Biochemist: A lysine juts from a helix beside a hydrophobic patch on our target, adenylosuccinate synthetase from Bacteroidota.

Target: MHRYGIAPNKLERIIGIFKAYCTRVGSGPFPTELSDDVGTKMRDIGHEYGATTGRERRCGWLDLPALKYSIMINGVTELCMMKADVLDSFDEIQVCTHYQIGEEKFNYFPFEISEKLNLYIEIFKVGIQILPNLRTKTIFH

Starting binder: MELIRIKVEIDGEEVEVLAPPFTGKSKNMRKFFYFDPRTNRLYLIIRRRDPKTGEITANVIDIDDDLQ

The two are predicted to dock like this:
């Protein structure tokens, strides 16, 4: 039980700004990255090109462990989710909800990633809930 | 597009969330994510507007609900 240094129940409001899907400009691990037609459609509808360079951004579905990590370290209390209109163009929306290394499942972003990182991806069809599909994606450092 | 504040019922509690408005190509249906930092849960919210009556409803899907 903690009694010192606590404001009297008023929480600081910190608004985090996120997109409804993930993008990355540089190299590095991107667990939910799409390299298929879905990724291309997402990029085109979301205009995910560098404003100056015209370079394509890497696009993929929402990565919940990574989002939760970003929310935690930044102290976010309210999510301002941008570009949700991009989702309007998809009948199916996927979300990575967990990672797996060996037999261990976890829902946080690891500070240290082995060469084999499996994804648990849930698929949601608009107006109909579809059972989750497990997708395995190996991530290398 | 400017987000609006709406009220959505989640687990029997009315929650204020930021949502995209019904505009343009998405005049009768919008889908977006809401993250509740108090419970650490992500929801998919699907808002629909009946084009005949203007009635607005919301389906709230708890994305973490089916995990083991």

Structural biologist: That is target K68. The binder lays a sheet across the patch. Every structure and outcome here is computed, not measured.

Biochemist: Round one edits the binder with P37F and D66E. Beneficial, detrimental or neutral?

Structural biologist: Predicted beneficial, and both are kept. The loop proline touches only target T77, whereas phenylalanine spreads across target I71 and V76 through L79. E66 merely grazes the target, so the broad ring is the likelier contributor.

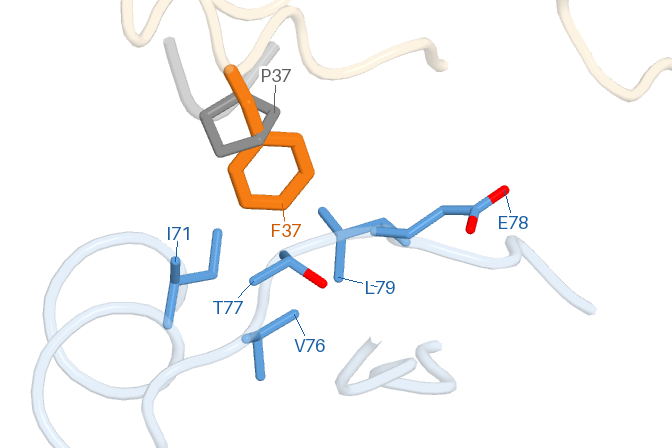
P37F beside target I71 and V76 through L79, with the old side chain gray, the new orange and target residues blue. Only one of the repeated predictions is pictured each time, with dashes for its possible hydrogen bonds; some don't hold up in repeat predictions, and the text doesn't count them.

Biochemist: With K31I and F35R, is binding stronger or weaker than the running best?

Structural biologist: Weaker, as modelled. In a different pose, isoleucine cannot replace the lysine's hydrogen bonds to the backbone of target L87 and F90. Arginine loses the phenylalanine's packing against target K68, I71 and L79.

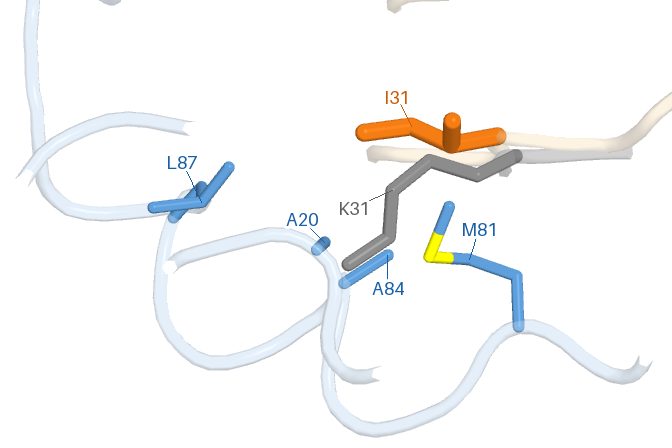
K31I near target M81, A84 and L87, with the old binder laid onto the new pose.

Biochemist: Will R30K and L44W let the binder engage more strongly?

Structural biologist: No, less strongly, by prediction. The salt bridge from position 30 to target D88 disappears. Tryptophan moves from target F124 to L87, I93 and V126, perhaps crowding binder K31, which loses its backbone hydrogen bonds.

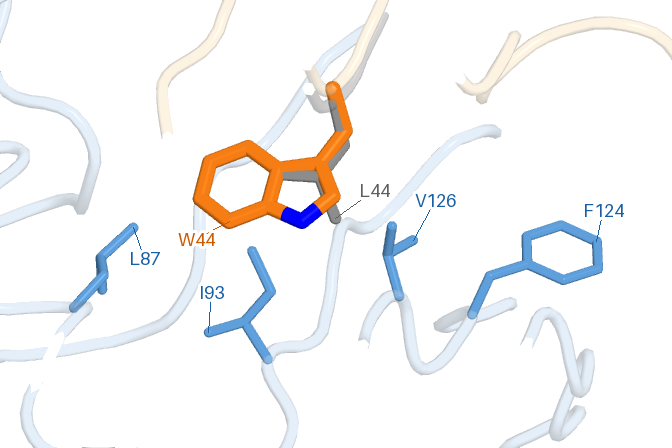
L44W among target L87, I93, F124 and V126.

Biochemist: How would you label F37Q with I63L?

Structural biologist: Detrimental, in the model. Polar glutamine retains only target T77 from the ring's broad footprint. Leucine keeps target V95 but loses F124 as the pose shifts.

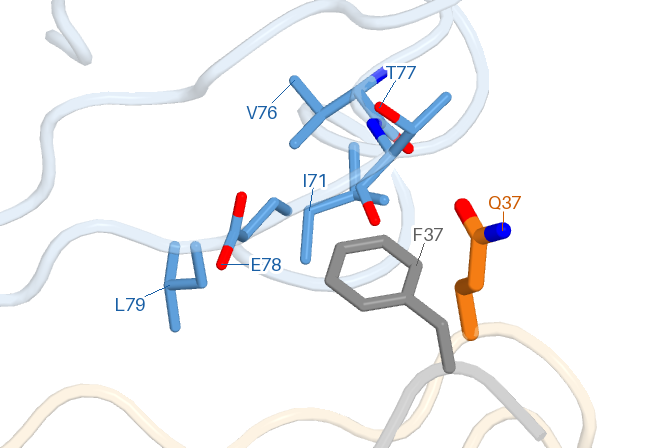
F37Q beside target I71 and V76 through L79.

Biochemist: F33M and F35W: stronger or weaker?

Structural biologist: Predicted weaker. F33, on the binder's third strand, fills a hydrophobic pocket of target A20, L62, M81, L87 and V95. Slender methionine reaches only L62 and M81. Tryptophan, despite its size, loses target K68.

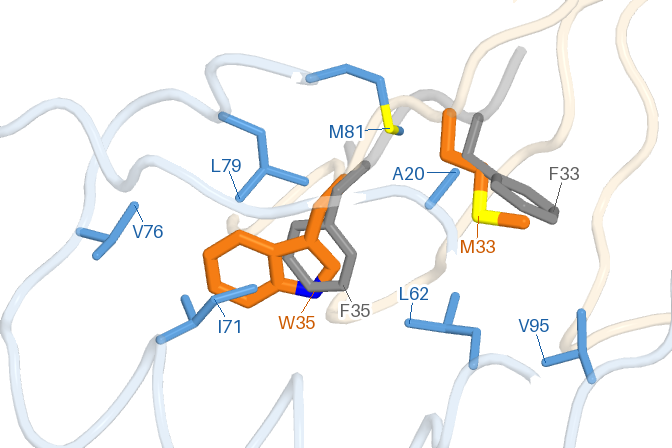
F33M and F35W near target A20, L62, I71, L79, M81 and V95.

Biochemist: Do R30Y, K31L, L44E and I46V tighten engagement?

Structural biologist: No, predicted binding is far weaker, with no reliable placement. The edits remove both positive groups near target D88, put a charge where leucine meets target F124, and shorten the side chain against target V126. Any could contribute.

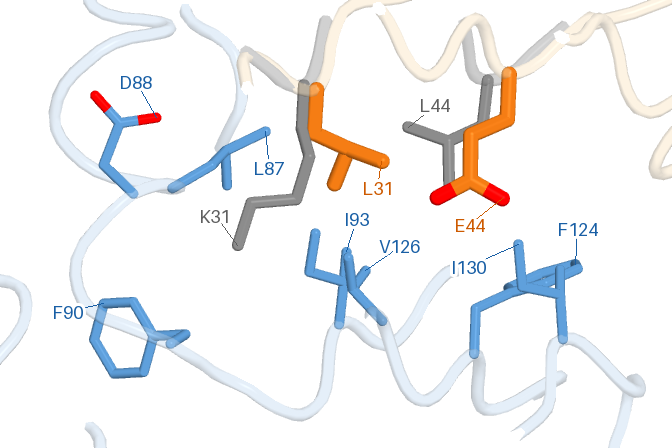
K31L and L44E near target L87, D88, F90 and F124, with the variant laid onto the earlier pose.

Biochemist: What label fits F33E with E66M?

Structural biologist: Severely detrimental, as computed. Glutamate keeps only target M81 and L87, and burying a carboxylate among hydrophobic residues is probably costly. Position 66 loses just a glancing touch on target H98.

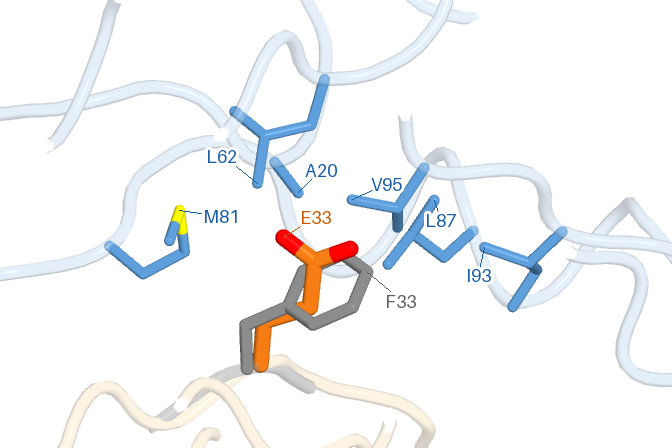
F33E among target A20, L62, M81, L87 and V95.

Biochemist: Is the L3M, I61D variant stronger or weaker?

Structural biologist: Predicted stronger, so it becomes the running best. The edited residues' contacts hardly explain why: position 3 still only brushes the target, and 61 still meets target F124. The pose shifts, with binder D65 taking over D64's salt bridge to target K68.

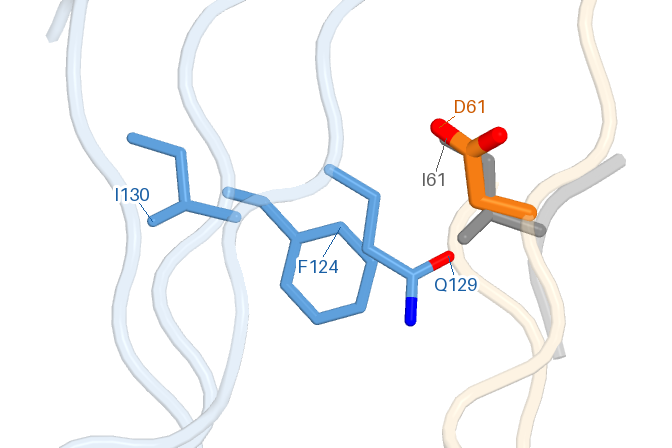
I61D near target F124, Q129 and I130.

Biochemist: Will P21A, N59E, D61I and D64E improve engagement?

Structural biologist: Yes, in the prediction, and all carry forward. On the binder's fifth strand, previously unengaged position 59 now packs against target R135 and hydrogen-bonds to T136. The restored isoleucine meets target I128 and T136. E64 trades a backbone hydrogen bond with target E122 for packing on L64 and a salt bridge to K68. A21 makes no lasting contact, and no edit can be credited alone.

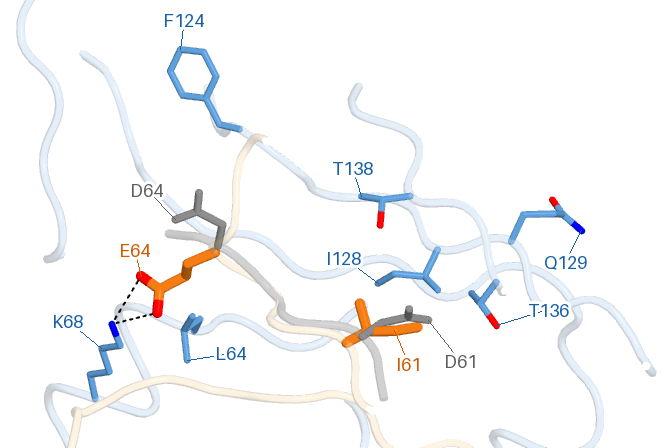
D64E and D61I near target L64, K68, I128 and T136.

Biochemist: And the label for Y34H with L67A?

Structural biologist: Predicted neutral, so neither is kept. Position 34 stays off the target. Alanine gains target T97, while a few contacts elsewhere lapse.

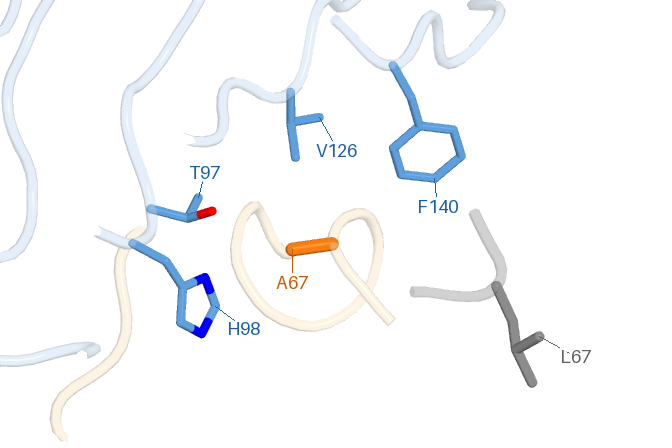
L67A near target T97 and H98, with the old binder laid onto the new pose.

Biochemist: R5W, R30Y, E64Y and Q68H: stronger or weaker?

Structural biologist: Weaker, as modelled. Uncharged tyrosines forfeit the salt bridges to target D88 and K68, although binder K27 picks up D88. Histidine drops a hydrogen bond to target T138, and position 5 remains unengaged.

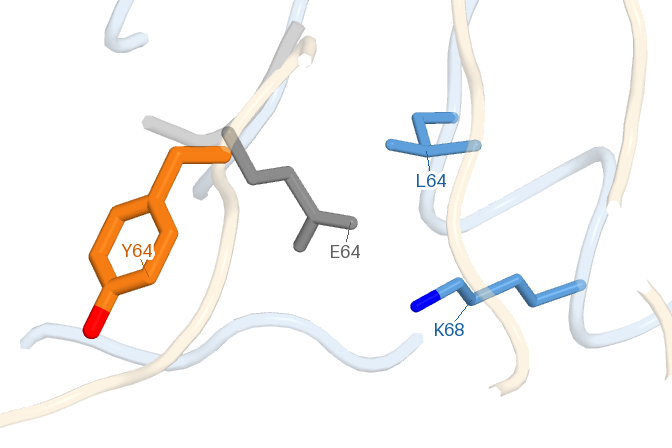
E64Y near target L64 and K68.

Biochemist: Will S26N, F35Y, L42A and E66P give a firmer hold?

Structural biologist: No, a much poorer predicted one. Asparagine loses the serine's hydrogen bond to target D88, while proline gains target E122. Positions 35 and 42 keep their partners, but the added hydroxyl may suit hydrophobic surroundings poorly, and alanine offers target L64 less surface.

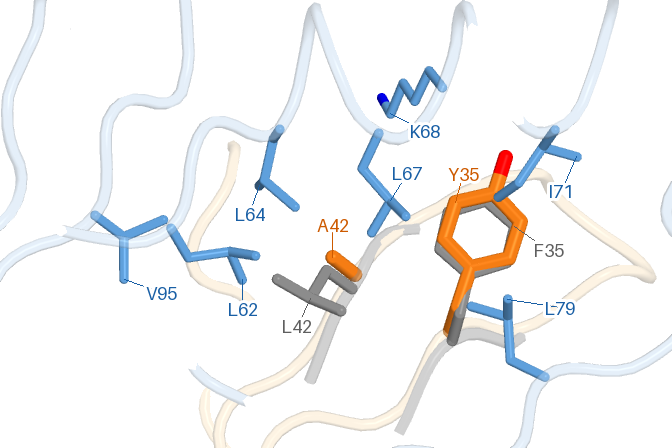
F35Y and L42A near target L64, K68, I71 and L79.

Biochemist: How do you class M29V, F33L, F37P and E59N?

Structural biologist: Highly detrimental by prediction, leaving no trustworthy pose. Two well-packed rings go, along with the methionine against target I130 and P132 and the glutamate bonded to target T136. Their separate costs are unknown.

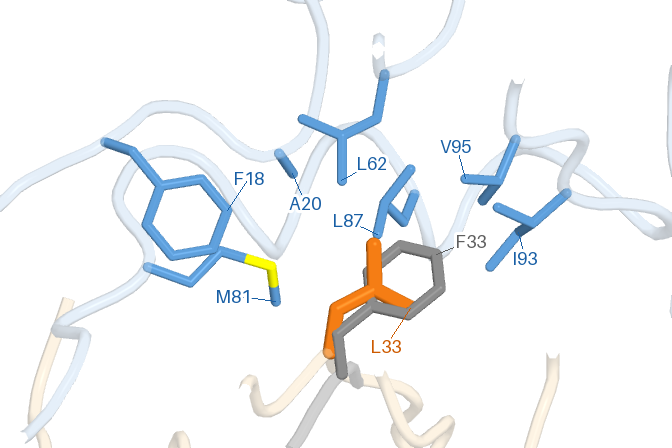
F33L among target A20, L62, M81, L87 and V95.

Biochemist: Are I4E and K25E stronger or weaker together?

Structural biologist: Neither: predicted on par, and not retained. Both positions lack steady target contacts before and after, which probably explains the tolerance.

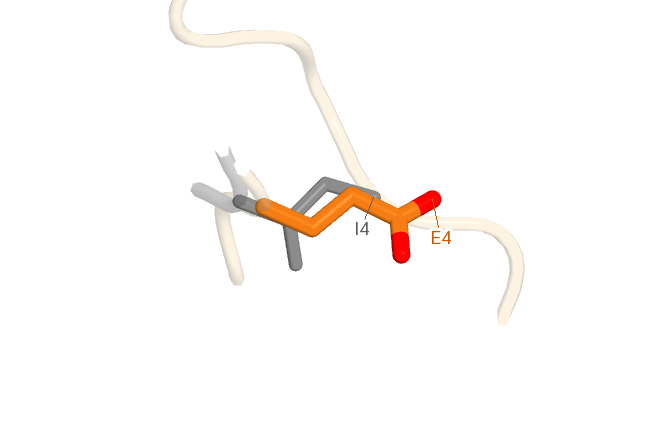
I4E, with no target residue close enough to draw.

Biochemist: Do R30A, F32W, F33L and I61V strengthen engagement?

Structural biologist: No, the model has it far weaker and cannot settle on a pose. Alanine cannot pair with target D88, leucine may underfill the pocket, and valine offers target I128 less bulk. Tryptophan enlarges a residue that only skims the target.

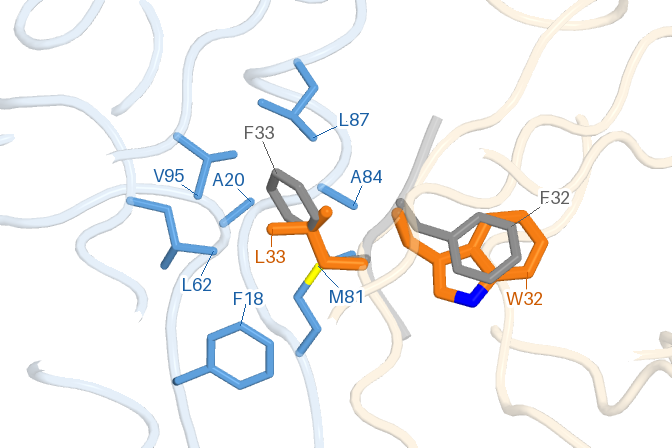
F33L and F32W near target L62, M81, A84 and L87, with the variant laid onto the earlier pose.

Biochemist: Which label for F35I with I46S?

Structural biologist: Strongly detrimental, as predicted. Isoleucine keeps target L79 and gains L67, but loses K68 and I71. Small, polar serine, on the binder's fourth strand, gives up packing against target I130 and T136.

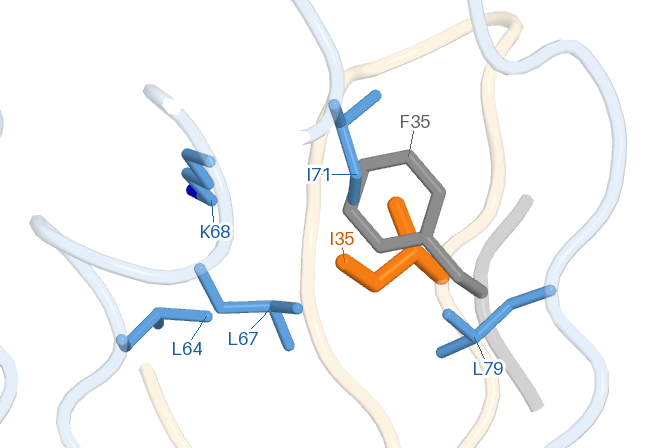
F35I among target L67, K68, I71 and L79.

Biochemist: M29F and F37H: stronger or weaker?

Structural biologist: Much weaker, computationally. Position 29 leaves target I130 and P132 for V126 as the pose shifts. Histidine hydrogen-bonds to the backbone of target V76 and T77 but loses E78 and L79, so new hydrogen bonds need not mean a better design.

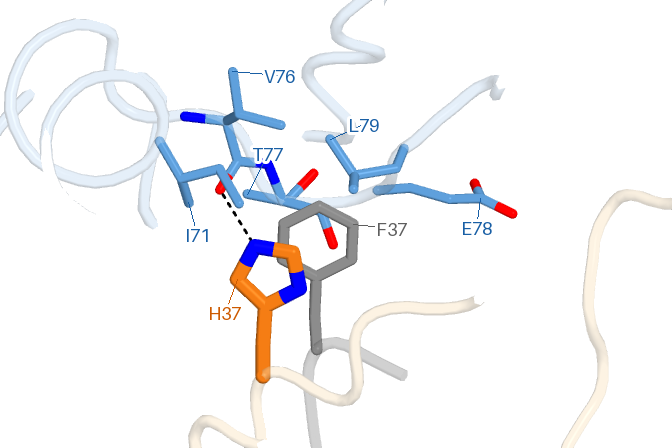
F37H beside target I71 and V76 through L79.

Biochemist: Will M1L and L42A engage the target more strongly?

Structural biologist: No, far less strongly, by prediction. The terminal methionine rests against target A84 and D85, which leucine only brushes. Alanine still touches target L64, yet the binder slips from I130 and P132. Both variants containing L42A fare badly, suggesting that bulk matters there, though neither isolates it.

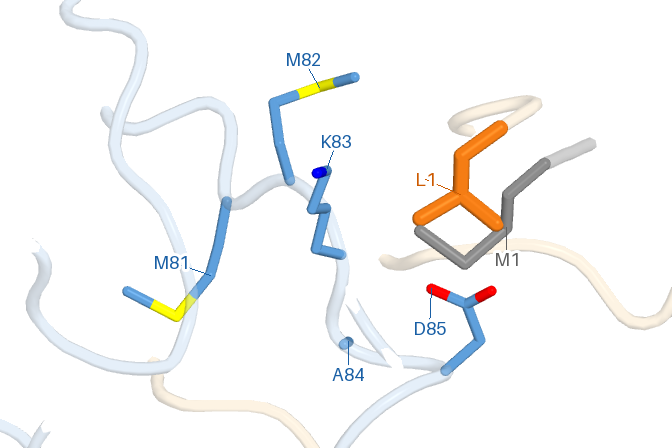
M1L near target K83, A84 and D85.

Biochemist: Which design is best overall?

Structural biologist: Round nine's, with L3M, P21A, P37F, N59E, D64E and D66E. Its predicted binding far exceeds the start's, and its interface is confidently modelled.

Final binder: MEMIRIKVEIDGEEVEVLAPAFTGKSKNMRKFFYFDFRTNRLYLIIRRRDPKTGEITAEVIDIEDELQ

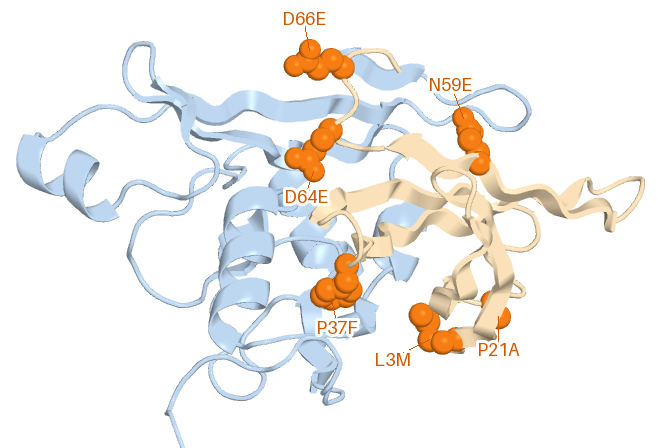
The final complex, target pale blue and binder pale orange, with side chains differing from the start as orange spheres.

Biochemist: So what does this target want?

Structural biologist: The predictions favor phenylalanines at binder positions 33, 35 and 37: the first in the pocket around target L62 and M81, the others against target I71 and L79. Hydrophobic M29, L42, L44 and I46 extend the binder's packing.

Around that core, they favor binder R30 pairing with target D88, K31 reaching the backbone of target L87 and F90, E59 bonding to target T136, and E64 pairing with target K68.

These assignments are inferences, since edits always come in groups. Still, the predictions argue against shrinking the three rings, making them polar, trimming L42 or I46, or removing the positive charges near target D88.